Changing an antibody Fv against a PEGA domain protein

The starting design is an antibody Fv that sits on its target, a PEGA domain-containing protein from Streptosporangiaceae, mainly through its heavy chain.

Starting design: VH: QVQLQESGPGLVKPSETLSLTCTVSGGSISSSNAHWGWIRQPPGKGLEWIGSIYNLVLPLYNPSLKSRVTISVDTSKNQFSLKMNSMTAADTAVYYCARVKILVAPGKIKEIEIYFEYWGQGTLVTVSS VL: QSALTQPPSVSGAPGQRVAISCTGSSANIGAGFSVHWYQQLPRTAPKLLIYGGNKRASGVPDRFSGSQSGTSASLVITGLQPEDEADYFCQSFDSDLMAGVFGTGTKVTVL

Target: MPSLTIALEEGFSGEQVRILLDGEVVFDQADVRTRMQLGMARMLTVEVSPGTHRIQVQVTPQGEPVEMEIDPATAPVVRVSRDVGGLSISASDAPPRYL

A model of the two together, with the target as the first chain:
């Protein structure tokens, strides 16, 4: 089964973060905090079935959730950061095989 | 079965950059769950994780080494590499490449817990003038 | 630097039982992260022995077993054999480093 990596990166200051995978809560933890020397708050993995999955990330108590569809075969890493405008979510593609 | 072999110079001068390559055989470096890493062992001493690259795109490094380490992948050659800047005598060690596995539970999200499934034979790198 | 603590050496006669402790902290073993074990025969690369706390790698005899509880783990070798003479390292994830950390290593001597 392919794996998906979810990196909670910049801008977390001790928030409660919830992650939903295909509508199910798979992560719900307080005190998510970006560590300056790492540039990372959390680095998480989950095994998923092949094909497209929907990821939603929420910060409580306040903030609009973000979501995207992701296929781990083409984009195995999801990056999530937070700034004054709220959460941002993006995918990182696997490198081309010929490089 | 996947096999790994380190290659590169055995001698590096102080302040120079170490460049090592790990060649993967018996499998593809770009498989859908491919993770790869470097570990070192000073002569007669213990093991130190240097860093890993996850999903071919996401490096994570030992914080004590992060400022001078880069891990990269060349899928066309089925290889991954280590560069370490500003070498000193304290960096003299046997360097191992390894296939990294992530410990998983089905359907459960986890911290990336790693273990080192297959190891190369190791290559001694001596830092000396 | 977070390292897992192991005794420097243990010894036993052929056929005996030896145990190797691996002691960590609340940032690693104490946080519930699994312990993995590697065997390093003289002048060779380490080889995966136990992963996930208690699962034997392919080809590893059942006289090797692992367990963990609290902030500690143990590797047990029963029916000790001369070929078991090696260095043994534990390893776990450390949440402060977001990285794998190794134990200090234990030399097993077969008398």
């Amino acid at each position: 089964m392919p794996s998906l990596t979810i990196a909670l990166e910049e801008g977390f200051s001790g928030e409660q973060v919830r992650i939903l995978l295909d509508g199910e809560v798979v992560f719900d933890q307080a005190d998510v905090r970006t560590r300056m020397q790492l540039g990372m708050a959390r680095m998480l993995t989950v095994e998923v079935s092949p094909g497209t999955h929907r990821i939603q990330v929420q910060v409580t108590p306040q903030g609009e959730p973000v979501e995207m569809e992701i296929d781990p075969a083409t984009a195995p890493v999801v990056r999530v950061s937070r700034d004054v405008g709220g959460l941002s979510i993006s995918a990182s593609d696997a490198p081309p095989r010929y490089l | 079965q996947v096999q790994l072999q380190e290659s590169g110079p055995g001698l590096v001068k102080p302040s120079e950059t170490l460049s090592l390559t790990c060649t993967v055989s018996g499998g593809s470096i770009s498989s859908s769950n491919a993770h790869w890493g470097w570990i070192r062992q000073p002569p007669g001493k213990g093991l130190e994780w240097i860093g890993s690259i996850y999903n071919l795109v996401l490096p994570l490094y030992n914080p004590s080494l992060k400022s001078r380490v880069t891990i990269s992948v060349d899928t066309s050659k089925n290889q991954f590499s280590l560069k370490m800047n500003s070498m000193t005598a304290a960096d003299t060690a046997v360097y191992y490449c390894a296939r990294v596995k992530i410990l998983v539970a089905p359907g459960k999200i986890k911290e990336i817990e790693i273990y080192f499934e297959y190891w190369g034979q190791g290559t001694l790198v001596t830092v000396s003038s | 630097q977070s390292a897992l603590t192991q005794p420097p050496s243990v010894s036993g006669a052929p056929g005996q039982r030896v145990a190797i402790s691996c002691t960590g902290s609340s940032a690693n073993i104490g946080a519930g992260f699994s312990v993995h074990w590697y065997q390093q025969l003289p002048r060779t690369a380490p080889k995966l022995l136990i992963y996930g706390g208690n699962k034997r790698a392919s080809g590893v005899p059942d006289r090797f077993s692992g367990s963990q509880s609290g902030t500690s783990a143990s590797l047990v070798i029963t029916g000790l054999q001369p070929e078991d003479e090696a260095d043994y390292f534990c390893q776990s994830f450390d949440s402060d480093l977001m990285a794998g950390v190794f134990g200090t290593g234990t030399k097993v001597t077969v008398l």

Numbering is sequential along each chain, and binder residues are marked heavy or light. CDR-H3 pairs backbone to backbone with the target strand carrying M43 and T45. CDR-H2 covers target T5, P76 and V77, CDR-H1 touches target R97, and CDR-L3 lies around target R35 and L38. All structures and binding effects here are computed predictions, not experimental findings.

Q: Is the heavy S30T variant going to bind worse?

A: No, about equally, by prediction. Threonine keeps this CDR-H1 position against target R97 and adds a backbone hydrogen bond to it, without evident benefit. The starting design remains the running best.

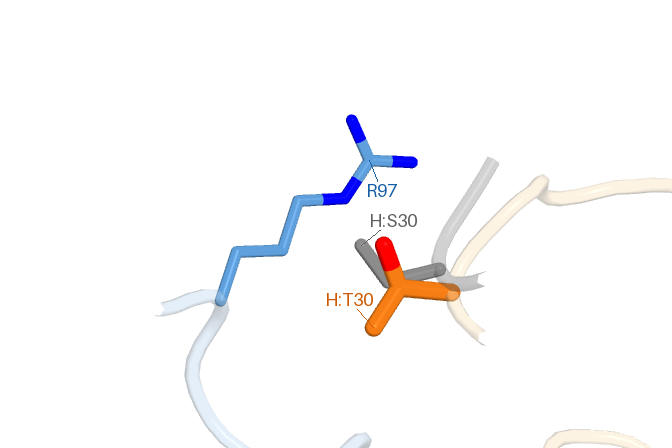
Heavy S30T beside target R97, with the old side chain gray, the new one orange and target residues blue. Throughout, dashed lines are the polar contacts of just the one model drawn; the text follows the consensus of the predictions, so the two can differ.

Q: Does heavy E111I weaken binding?

A: Yes, predicted binding falls sharply. The CDR-H3 glutamate forms a salt bridge with target R42, which isoleucine cannot do. The variant has no reliable pose, so blaming the lost charge pair is an inference. Glutamate stays.

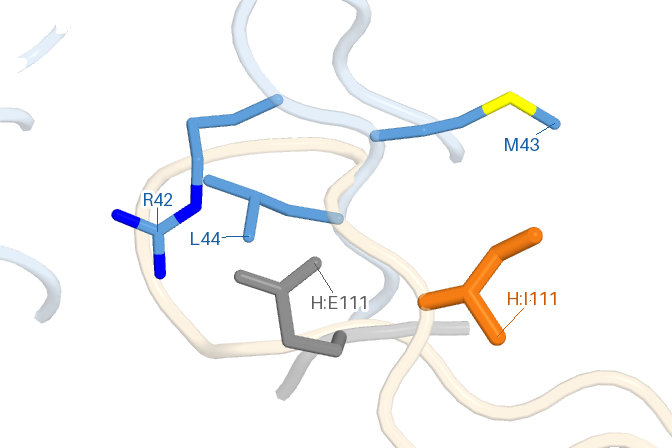
Heavy E111I laid onto the earlier pose, near target R42, M43 and L44.

Q: Does the heavy L58P variant gain or lose affinity?

A: It loses a great deal of predicted affinity and is dropped. Leucine rests on target M43 and V77, whereas the variant cannot be placed with confidence. Proline may both remove nonpolar contact and distort CDR-H2.

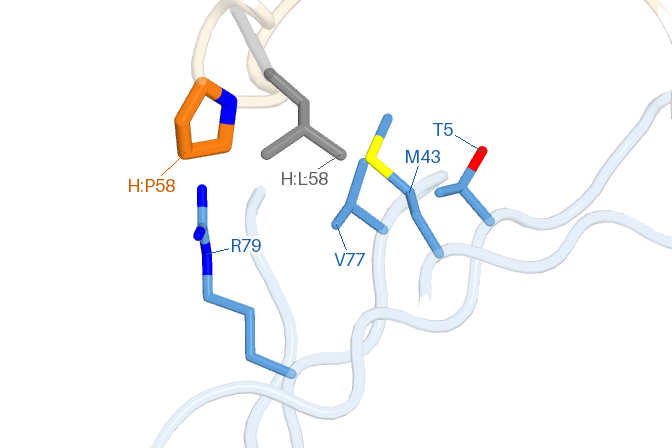
Heavy L58P laid onto the earlier pose, near target T5, M43 and V77.

Q: Is heavy L58W with heavy K110I an improvement or a regression over the running best?

A: A regression in modelled binding, so neither is kept. Tryptophan retains target M43 and V77 and reaches T5, A7 and M40. Isoleucine preserves the backbone bond to target T45 and adds packing there. However, heavy N55 loses its hydrogen bond to target T5, and heavy L56 and V57 lose contacts. The bulky ring may displace CDR-H2, though this round cannot separate the changes.

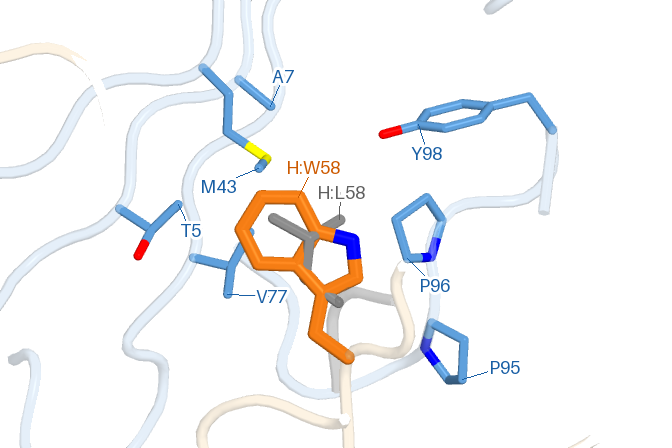
Heavy L58W among target T5, A7, M43 and V77.

Q: Is heavy K108F with heavy K110R expected to keep, gain or lose binding?

A: It is expected to keep it. Phenylalanine, like lysine, only grazes target T45 and V46. Arginine maintains the bond to target T45, which needs only backbone atoms. Neither change is carried forward.

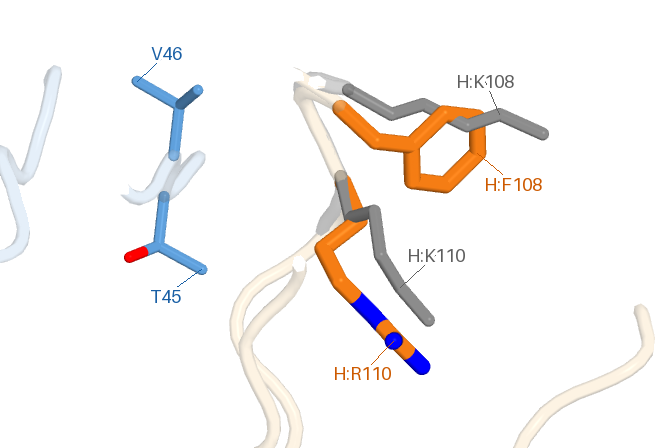
Heavy K108F and K110R beside target T45 and V46.

Q: Is the heavy S32E variant going to bind worse?

A: No, it is predicted to bind better. Serine has no steady contact, while the longer glutamate reaches target P2. Heavy V57 also meets target S92, and heavy T75 meets target P95. No salt bridge appears, so the benefit may come from broader contact. This becomes the running best.

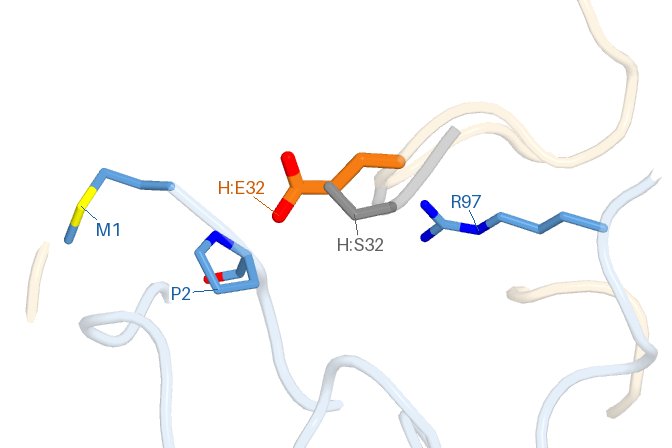
Heavy S32E with target M1, P2 and R97.

Q: Does heavy N55H weaken binding?

A: No, it strengthens predicted binding and is kept. Histidine preserves asparagine's hydrogen bond to target T5 and its packing against P76 and V77. CDR-H1 gains backbone hydrogen bonds with target R97 and Y98, although other contacts go, including heavy Y54 on target M43. A polar ring plausibly suits this partly nonpolar site.

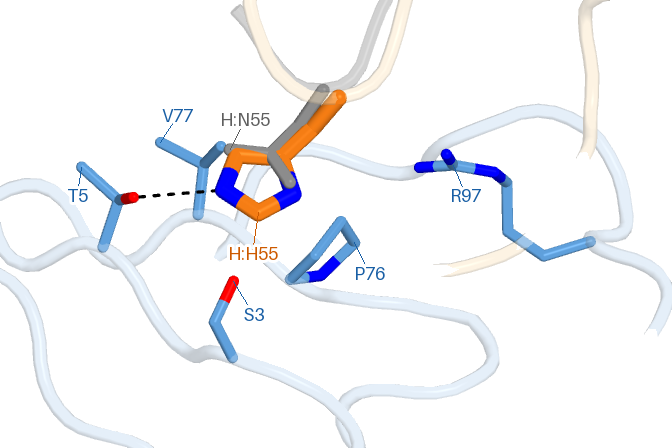
Heavy N55H with target T5, P76, V77 and R97.

Q: Does heavy H55R with heavy L56K gain or lose affinity?

A: It loses heavily in predicted affinity. The changes replace the histidine bonded to target T5 and the leucine lying on target P95 and R97, and no dependable pose emerges. Added positive charge near R97 may be unfavorable, but either change could be responsible. Both are discarded.

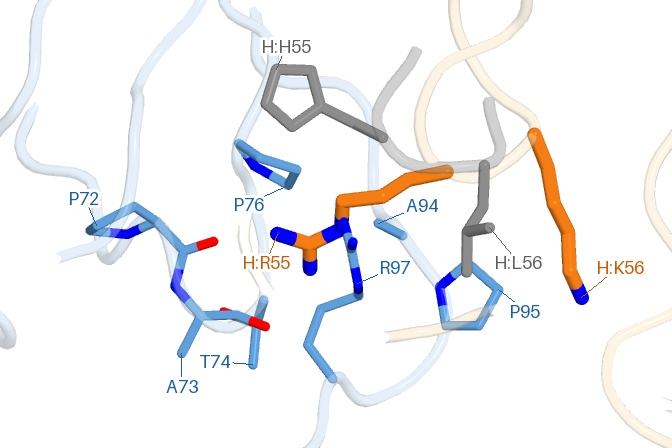
Heavy H55R and L56K laid onto the earlier pose, near target P76, P95 and R97.

Q: Is heavy S30E with heavy I109L an improvement or a regression?

A: Neither; computed binding is on par. Leucine keeps the hydrophobic patch of target V26, F27, L44 and V46, extends to I6, I19 and T45, and pairs its backbone with V26. Glutamate gives up serine's contacts with target R97 and Y98. Gains and losses may cancel, and the running best stands.

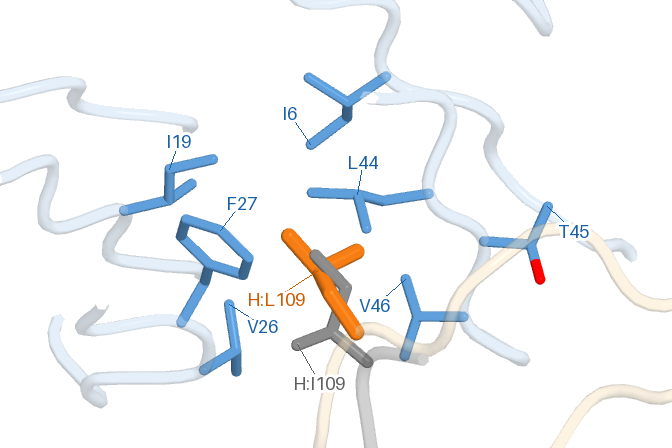
Heavy I109L among target I6, I19, V26, F27, L44 and V46.

Q: Should we expect heavy P106Q to keep, gain or lose binding?

A: It is predicted to keep it. Proline only brushes target E47, while glutamine lies against target M1. Elsewhere, CDR-H1 loses backbone bonds to target R97 and Y98. The change is not adopted.

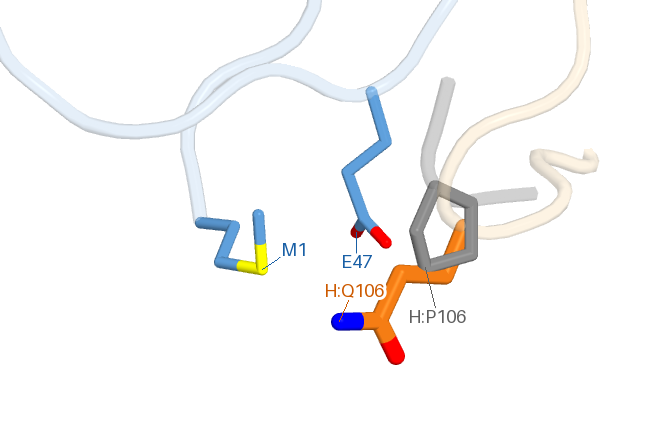
Heavy P106Q with target M1 and E47.

Q: Is the heavy H55L variant going to bind worse?

A: Yes, worse, as modelled. Leucine still covers target P76 and V77 but cannot hydrogen-bond to T5 through its side chain. CDR-H1 bonds also go, but the previous round tolerates that, so the missing bond to target T5 is the likelier cause. Histidine stays.

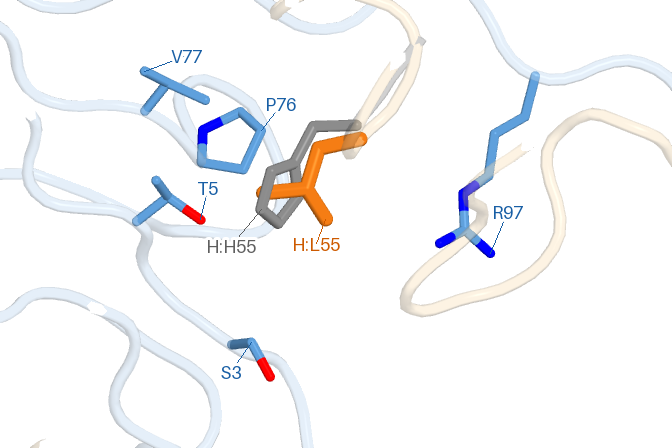
Heavy H55L with target T5, P76 and V77.

Q: Does heavy S31A weaken binding?

A: No, predicted binding looks unaffected. The backbone hydrogen bond to target R97 gives way to a glancing touch, while heavy S30 settles against target R97 and heavy T75 against target Y98. These contacts may compensate. Serine is retained.

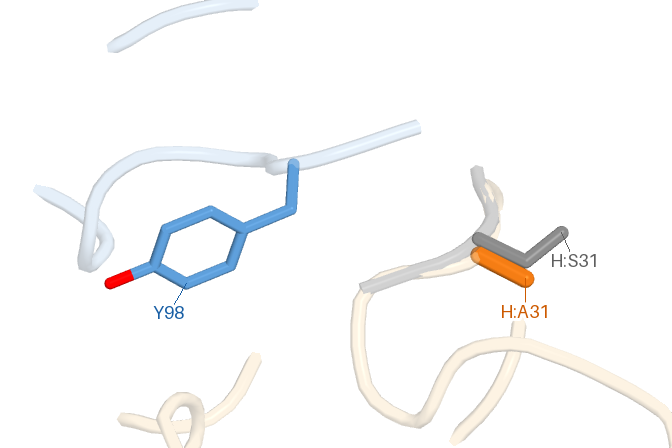
Heavy S31A near target Y98.

Q: Does heavy I112L with light M98I gain or lose affinity?

A: It gains predicted affinity, and both changes enter the running best. Heavy L112 keeps the backbone bond and packing with target M43 and adds contact with T45. Light I98 stays on target R35, L38 and M40 but leaves R42. Heavy K110 gains further hydrogen bonding to target T45. The reshaped nonpolar side chains may seat the binder better along the strand, though neither can be credited alone.

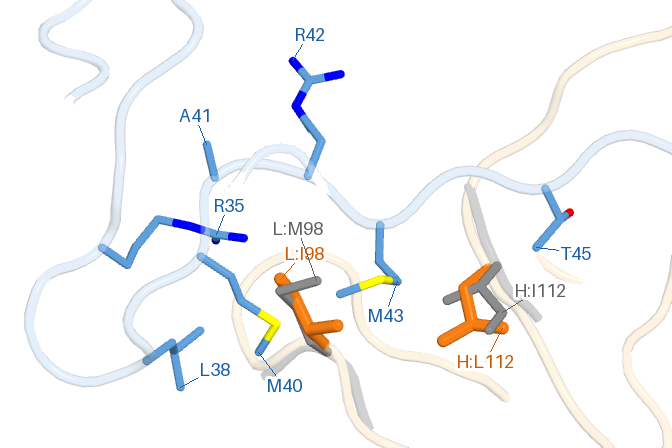
Heavy I112L and light M98I with target R35, L38, M40, M43 and T45.

Q: Is heavy I109N an improvement or a regression over the running best?

A: A large regression in predicted binding. Isoleucine lies on target V26, F27, L44 and V46. Asparagine instead hydrogen-bonds with the backbone of target V26 and D28 and touches Q29. These polar contacts apparently cannot replace buried hydrophobic surface, and isoleucine stays.

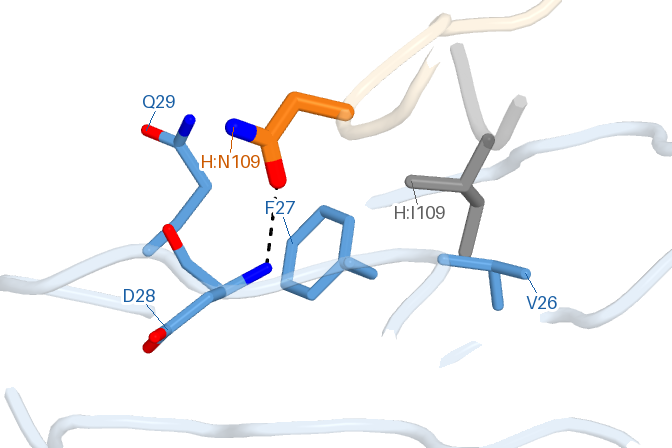
Heavy I109N near target V26, F27, D28 and Q29, with the old binder laid onto the new pose.

Q: On the current running best, is heavy S31A expected to keep, gain or lose binding?

A: It is again expected to keep it. Alanine loses the backbone bond to target R97, and its neighbors lose theirs to target Y98. Light D96 gains a salt bridge with target R35, perhaps offsetting this. The change is left out.

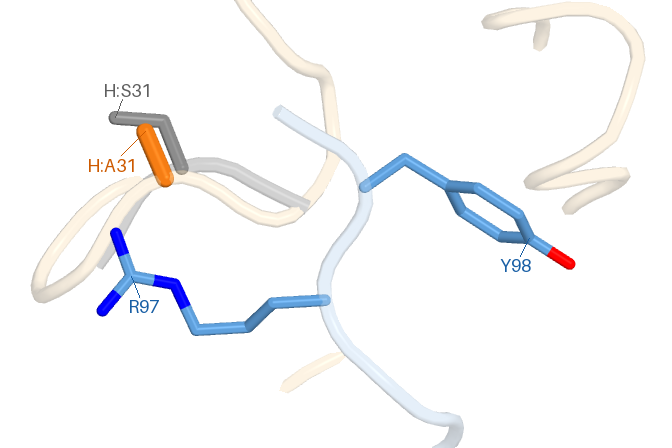
Heavy S31A beside target R97 and Y98.

Q: Is the heavy E111R variant going to bind worse?

A: Yes, far worse by prediction, and it is dropped. Arginine puts a positive charge where glutamate pairs with target R42, and no trustworthy pose results. Since neutral isoleucine also fares badly here, losing the salt bridge may be enough even without repulsion.

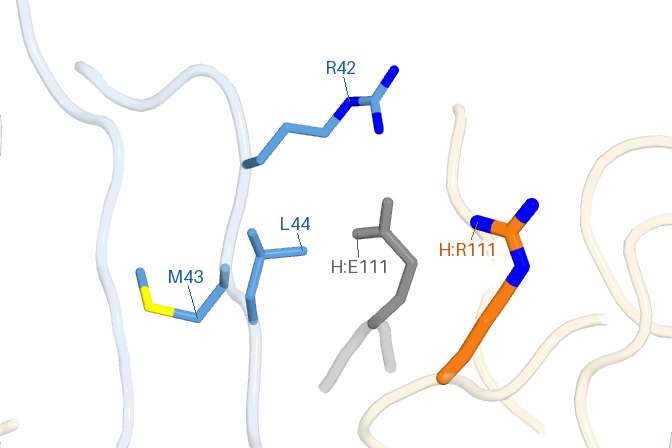
Heavy E111R laid onto the earlier pose, near target R42, M43 and L44.

The best design overall carries heavy S32E, heavy N55H, heavy I112L and light M98I. It is predicted to bind far better than the start, with a confidently modelled interface.

Final design: VH: QVQLQESGPGLVKPSETLSLTCTVSGGSISSENAHWGWIRQPPGKGLEWIGSIYHLVLPLYNPSLKSRVTISVDTSKNQFSLKMNSMTAADTAVYYCARVKILVAPGKIKELEIYFEYWGQGTLVTVSS VL: QSALTQPPSVSGAPGQRVAISCTGSSANIGAGFSVHWYQQLPRTAPKLLIYGGNKRASGVPDRFSGSQSGTSASLVITGLQPEDEADYFCQSFDSDLIAGVFGTGTKVTVL

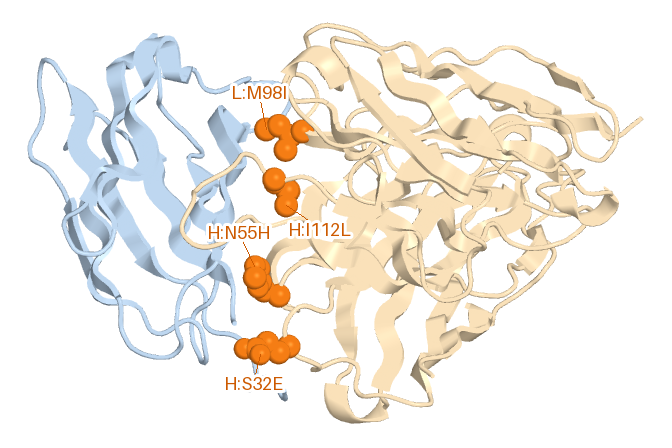
The final complex, with the target pale blue, the binder pale orange and side chains that differ from the start as orange spheres.

The predictions favor a CDR-H3 that pairs with the target strand at M43 and T45, with glutamate at heavy 111 facing target R42 and an aliphatic side chain at heavy 109 on the patch around target F27. They also favor leucine at heavy 112 together with isoleucine at light 98. In CDR-H2, they prefer histidine at heavy 55, which both packs and hydrogen-bonds to target T5, and leucine at heavy 58 against target V77. In CDR-H1, they favor glutamate at heavy 32, reaching target P2.

The changes tried at heavy 30, 31, 106 and 108 come with little shift in predicted binding. The predictions argue against removing the acid at heavy 111, a polar residue at heavy 109, a purely nonpolar one at heavy 55 and proline at heavy 58. Less certainly, because the evidence comes from paired changes, they also disfavor a bulky ring at heavy 58 and positive charges at heavy 55 and 56.